# Design review of an antibody Fv against a dioxygenase ferredoxin

The target was the bifunctional 3-phenylpropionate/cinnamic acid dioxygenase ferredoxin subunit.

Target sequence: MGKIKVLNIDDLDNNQSKVINVEDKEIAVFNVDGEFFAIDDKCSHADESLSEGEVYDCKVECPAHGAEFDLKTGEALTPPASKGVTCYKTTTDENSIYIEVEKDA

Starting heavy (HC) and light (LC) chains, each numbered sequentially: VH: QVQLVQSGAEVKKPGASVKVSCKASGYTYTYAIMHWVRQAPGQGLEWMGYIKMWSDHASYHQNFKDRVTMTRDTSISTAYMELSRLRSDDTAVYYCARVDLYEGSPPTKLIWGQGTTVTVSS VL: DIVMSQSPSSLSASVGDRVTITCKSSQSLYDSYYGVNYLAWYQQKPGKSPKLLIYWGTSLESGVPDRFSGSGSGTDFTLTISSLQPEDFATYYCQQEYVPLTFGQGTKLEIK

Structure prediction before any mutation:
Amino acid sequence: MGKIKVLNIDDLDNNQSKVINVEDKEIAVFNVDGEFFAIDDKCSHADESLSEGEVYDCKVECPAHGAEFDLKTGEALTPPASKGVTCYKTTTDENSIYIEVEKDA
Amino acid sequence: QVQLVQSGAEVKKPGASVKVSCKASGYTYTYAIMHWVRQAPGQGLEWMGYIKMWSDHASYHQNFKDRVTMTRDTSISTAYMELSRLRSDDTAVYYCARVDLYEGSPPTKLIWGQGTTVTVSS
Amino acid sequence: DIVMSQSPSSLSASVGDRVTITCKSSQSLYDSYYGVNYLAWYQQKPGKSPKLLIYWGTSLESGVPDRFSGSGSGTDFTLTISSLQPEDFATYYCQQEYVPLTFGQGTKLEIK
């Protein structure tokens, strides 16, 4: 149950995303109409960055071939992806965005 | 094997709209992407956009974004491309091209429709 | 968009000749996850839709004669016809399969 500050709120505008590095993991952080979501940045089915993907209906589309991932859970919603990506719980205070990082299982 | 059959040739005046259909036959698979590609006389192939056949999501090339609408009717396995405010340089053959997405596999080859000739002349 | 640069734009050749056509992409088409290059070659004759010859850079499509071969990886690709036949006079396109799809400008192969 460790919360790590990853961004200032002002660093991530609405409908934007950024990749951050936490403990050697690249994590994509999304601002979706004022709600923040965090998932692994690497697509589970291609060598592509999910932070560069199109976002709609609280999903992100991998830029390679259109696999969709749920931003709330990291679940793979469509082929070609078969496995989801890790989803990280996000919290905010008035100035900052935090990601909850659990110890490795 | 899936076959794609497109609607027939169209002749239009500048300013009009055209709606081209593309029906998949043989079988239907949920997770398909239908691309639309056009080819002007004597020219190369130009990608216009795609629609995901399992959803309402379409993505358009910037050059067409304000004039094109791509839709689908899954009950008859058909995709549509509508291009508005036609100009003479929209004269082309319009192709649909389908790819099926399978879990854990790289995308397969495109299957092409036969093409629909659209002629825009005053 | 990934720019596909195809060369030559036209080529004259005789039946029996060995012909090569090249295609360069502005970024790598190699997918290390599946171990393939997302690059296809098409043949197109007037009034017809493109016909797939080669997919994934080097894989020959079913029913395509083995005089056609694809080679290359990453950004540099070659289509080879080892012994040209009369039915091979056509226009050839390379195409990358990431979105948005992009095509080479085409190579018109004409009888000498």

All structures and outcomes here were computed, not measured, and real binding may differ.

## The CDR3 loops and CDR-L1

The first variant, HC V99L with LC P100K, was favored by the calculation and became the parent sequence. HC 99 had no lasting target contact with either side chain. The LC lysine, unlike the proline, just reached target E54 and P63. A positive charge near that glutamate may have helped, but neither mutation was tested alone.

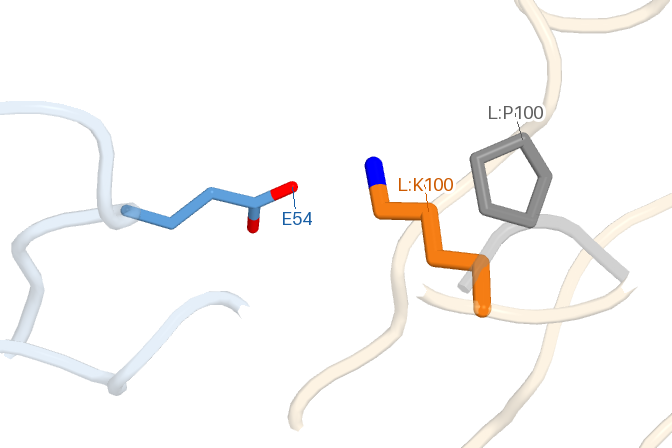
LC P100K beside target E54, with the old side chain in gray, the new one in orange and the target in blue. Throughout, dashed lines are the polar contacts of just the one model drawn; the discussion ignores those that don't recur across predictions.

HC D100E with LC E97N was predicted to be neutral and was not kept. HC 100 still made no stable target contact. LC 97 retained its hydrogen bond to target H65, made through its backbone, which may explain why the side chain could change.

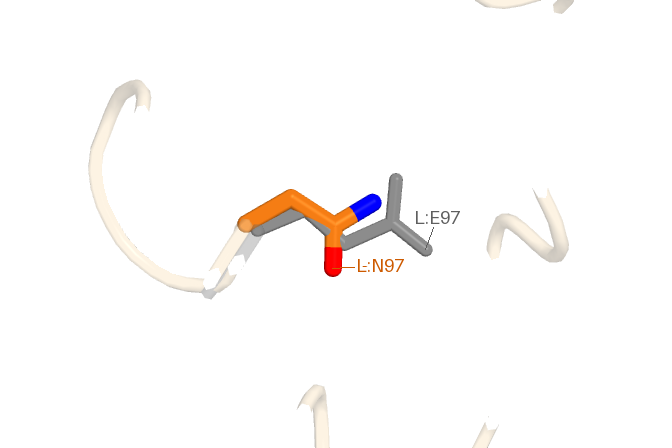
LC E97N, with no target residue near enough to draw.

HC P107N with LC Y33K also came out neutral, leaving the parent sequence unchanged. The HC asparagine gave up the proline's packing against target H65. LC Y33 had rested against target S44 and H45; the lysine stayed against H45 and hydrogen-bonded to the S44 backbone. Gains and losses may have canceled.

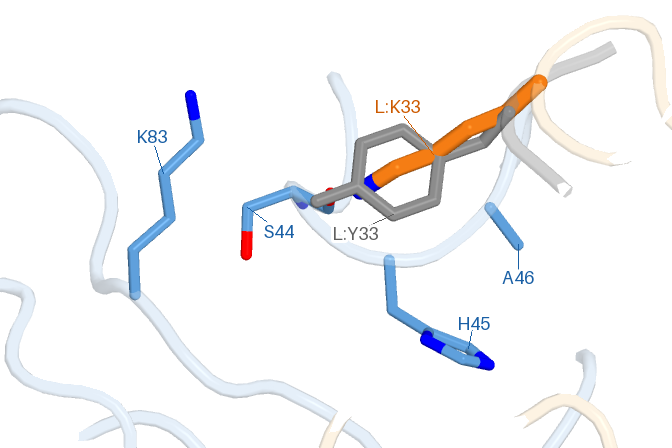
LC Y33K with target S44, H45, A46 and K83.

## CDR-H2 and the tip of CDR-H3

The calculation disfavored HC S55R/S59R. HC R55 turned a glancing contact with target E68 into a salt bridge and lay against target Y56, but also approached the positive target K59. HC R59 traded the serine's hydrogen bond to target E54 for a salt bridge with E61, and HC W54 lost its packing against target E68. Repulsion and lost contacts plausibly outweighed the new charge pairs.

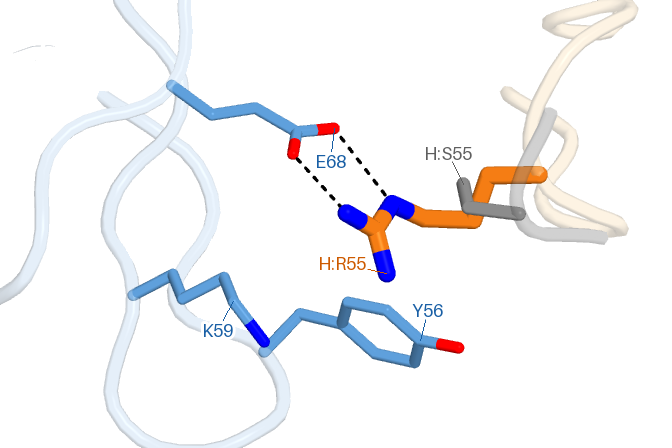
HC S55R with target Y56, K59 and E68.

HC Y102F/E103Y was predicted to be neutral and was set aside. HC 102 only grazed target P79 and P80, with or without its hydroxyl. HC Y103 kept the glutamate's contact with target S82 and extended onto T78 and P79, but the extra packing brought the variant no evident advantage.

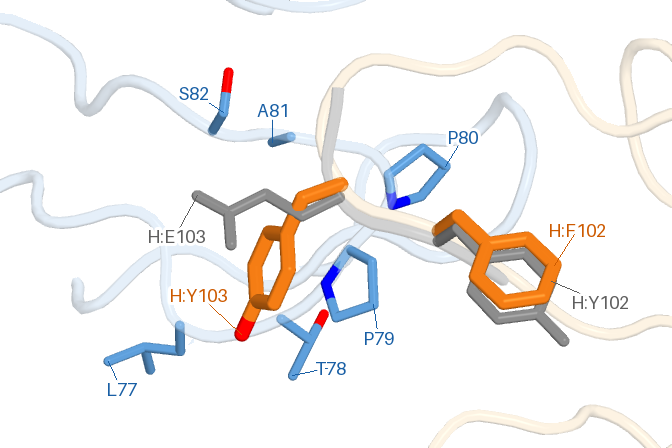
HC Y102F/E103Y along target residues L77 to S82.

HC Y50F/K52N was predicted to be strongly deleterious. Removing the HC Y50 hydroxyl eliminated its hydrogen bond to target E61. HC K52 had formed salt bridges with target E61 and E68 and hydrogen bonds to Y56 and the G66 backbone; the shorter, uncharged asparagine offered only a hydrogen bond to E68. Dismantling this polar network on an acidic surface probably explained the large penalty.

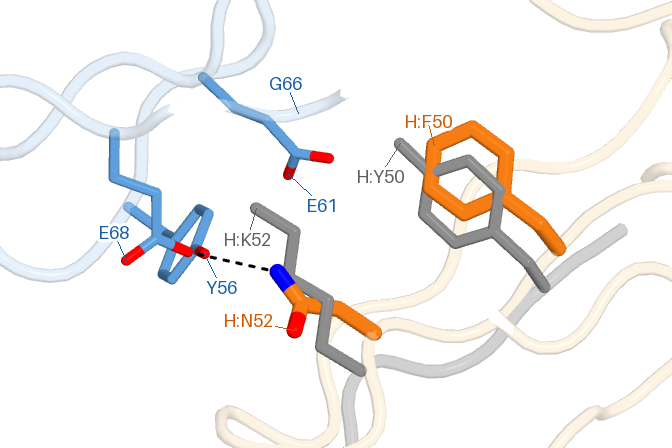
HC Y50F/K52N with target Y56, E61, G66 and E68.

HC Y50F/S59L was also disfavored by the calculation, though less severely. The hydrogen bonds from HC Y50 to target E61 and from HC S59 to target E54 both disappeared. The leucine packed against target P63 and the phenylalanine made only marginal contacts, apparently a poor exchange for hydroxyls facing carboxylates.

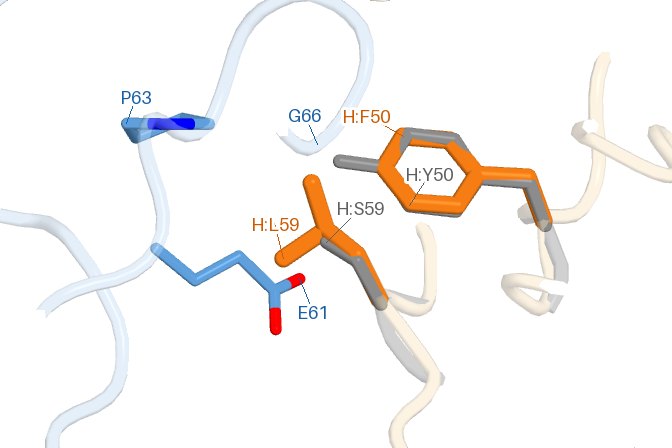
HC Y50F/S59L near target E61, P63 and G66, with the earlier binder superimposed on the new pose.

## CDR-L3 and target E48

HC S105G with LC Y98H was predicted to be beneficial, and both mutations entered the parent sequence. HC 105 remained at the fringe of target P80. LC Y98 had packed against target E48 and bonded to the D47 backbone, whereas the smaller histidine hydrogen-bonded to E48 and kept the contact with A64. New hydrogen bonds also joined LC D31, Y38 and V99 to target D47, H65 and P63, respectively, suggesting a better seated light chain.

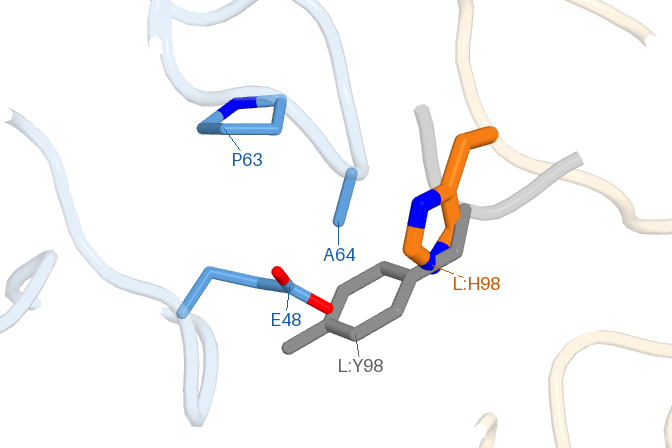
LC Y98H near target E48, P63 and A64, with the earlier binder superimposed on the new pose.

Pairing HC D100E with the reversion LC H98Y was disfavored by the calculation. HC 100 again had no lasting target contact. The tyrosine regained its bond to the target D47 backbone at the expense of the one to E48, and the bonds from LC Y38 to target H65 and LC V99 to target P63 disappeared. Since HC D100E had earlier appeared in a neutral variant, the reversion was the likelier cause.

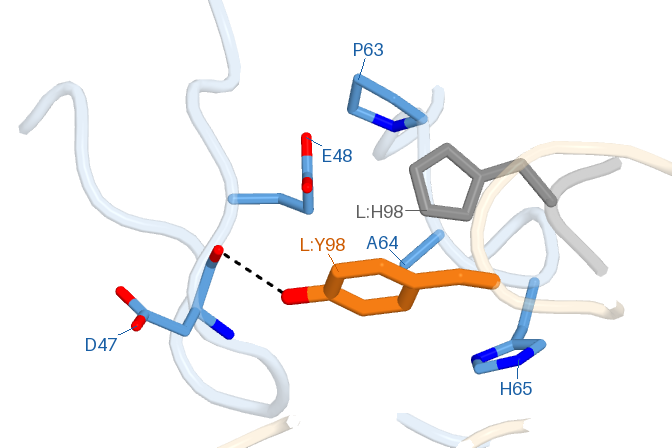
LC H98Y with target D47, E48, P63, A64 and H65.

LC Y33K/H98Y was likewise predicted to be deleterious. Where LC Y33 had lain against target H45 and A46, the lysine contacted S44 and H45 and bonded to the C43 and S44 backbone. LC Y98 again lacked the hydrogen bond to target E48, and the neighboring bonds to H65 and P63 were again lost, strengthening the case for histidine.

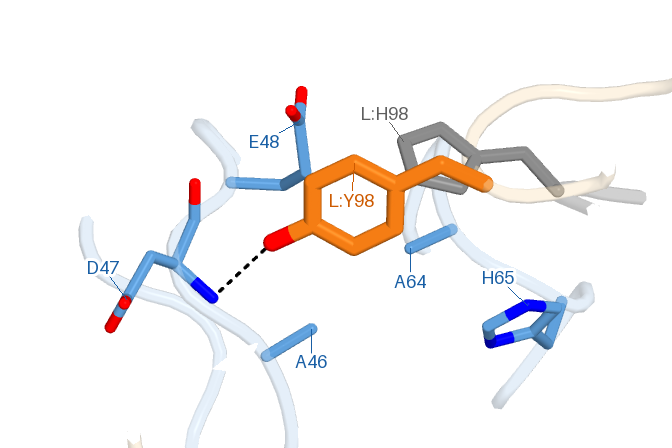
LC H98Y near target A46, D47, E48, A64 and H65, with the earlier binder superimposed on the new pose.

## The target's proline loop and acidic patch

The calculation strongly disfavored HC Y31L/H57Y. HC Y31 had packed against target T78 and P79, which the leucine failed to engage. HC Y57 lay against target E54 and Y56 but lacked the histidine's hydrogen bond to E54, and HC S59 lost its own bond to that glutamate. Either site, or both, could have caused the drop.

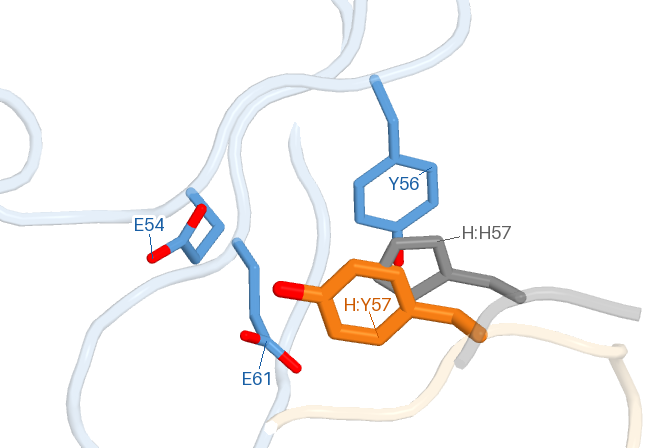
HC H57Y with target E54, Y56 and E61.

HC Y31H with LC Y30R was predicted to be deleterious. The histidine preserved the packing against target T78 and P79, and LC 30 still only brushed target D47, so the direct contacts did not explain the result. Indirect losses, including the hydrogen bonds from LC D31 and Y38, may have contributed.

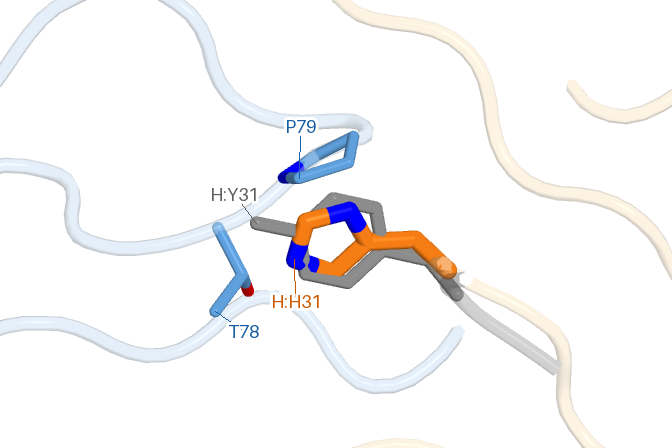
HC Y31H with target T78 and P79.

HC Y50Q/Y102H was disfavored by the calculation as well. HC 102 stayed marginal to target P79 and P80, while the glutamine lost the tyrosine's hydrogen bond to target E61 and found no stable partner. LC K100 gained a salt bridge with that glutamate without rescuing the variant. HC 50 seemed to need the tyrosine's reach as well as its polarity.

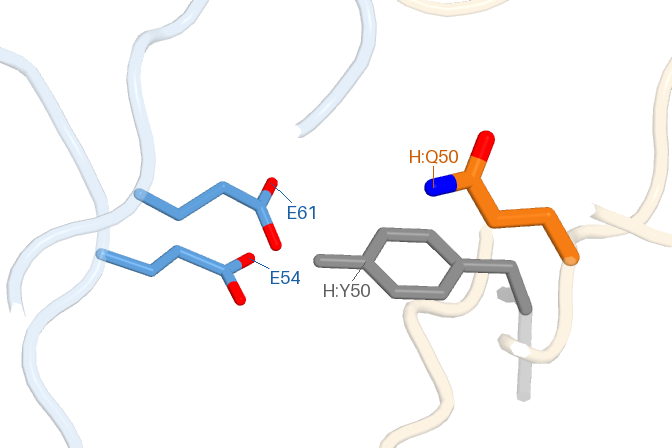
HC Y50Q with target E54 and E61.

## CDR-H3 and the light chain loops

HC L101Y with LC D31E was predicted to be deleterious. The tyrosine kept the leucine's contact with target P80, added packing against H65 and P79, and bonded to the H65 backbone. LC E31 stayed against target A46 but lost the aspartate's bond to the D47 backbone. LC Y38, H98 and V99 also lost contacts, so the larger side chains may have unsettled the light chain's fit.

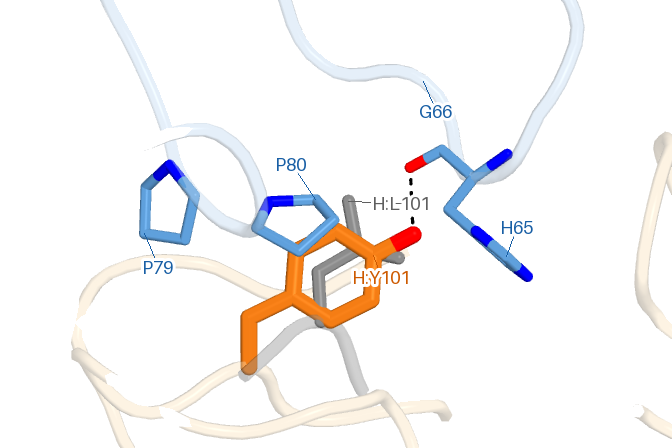
HC L101Y with target H65, G66, P79 and P80.

HC D100E with LC L101P was favored by the calculation and was carried forward. Neither position held a lasting target contact before or after, although nearby LC V99 gained packing against target E61. Proline may have restrained CDR-L3 in a useful shape, but the contacts did not establish this, and its contribution was not isolated.

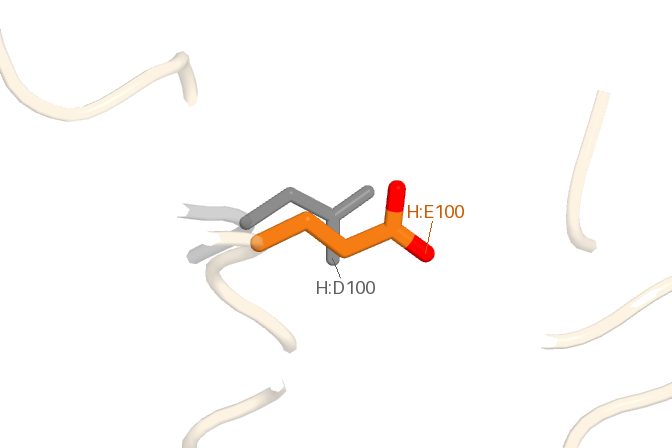
HC D100E, with no target residue near enough to draw.

## What the target wants from a binder

That last variant was the best overall, carrying HC V99L/D100E/S105G and LC Y98H/P100K/L101P. The calculation strongly favored it over the starting design, with moderate confidence in the predicted interface.

Final sequence: VH: QVQLVQSGAEVKKPGASVKVSCKASGYTYTYAIMHWVRQAPGQGLEWMGYIKMWSDHASYHQNFKDRVTMTRDTSISTAYMELSRLRSDDTAVYYCARLELYEGGPPTKLIWGQGTTVTVSS VL: DIVMSQSPSSLSASVGDRVTITCKSSQSLYDSYYGVNYLAWYQQKPGKSPKLLIYWGTSLESGVPDRFSGSGSGTDFTLTISSLQPEDFATYYCQQEHVKPTFGQGTKLEIK

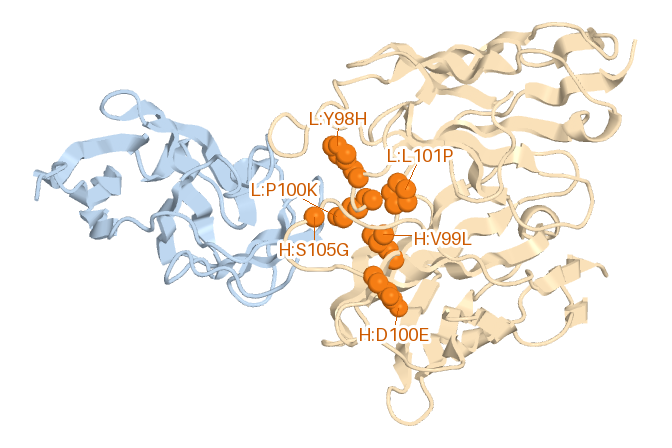
The final complex, with the target in pale blue, the binder in pale orange and side chains that differ from the start as orange spheres.

The predictions favored a precisely placed polar CDR-H2: lysine at HC 52 between target E61 and E68, tyrosine at HC 50 reaching target E61, and histidine and serine at HC 57 and 59 bonding to target E54. Every variant that replaced one of these was disfavored, although always with a second mutation present. Against target T78 to P80, the preferred design retained aromatic HC Y31, aliphatic HC L101 and a backbone hydrogen bond from HC G104.

In CDR-L3, the predictions favored histidine over tyrosine at LC 98, against target A64, although its bond to E48 was not among the final contacts. LC V99 lay along target E61, P63 and G66 with backbone bonds to P63 and A64, and LC K100, followed by proline, formed a salt bridge with target E54.

The calculations argued against stripping hydroxyls from CDR-H2, adding paired arginines there, or enlarging HC 101 and LC 31 together. Extra contacts at a mutated site were not enough by themselves; the favored variants kept the heavy chain's polar network while changing CDR-L3 and peripheral CDR-H3 positions.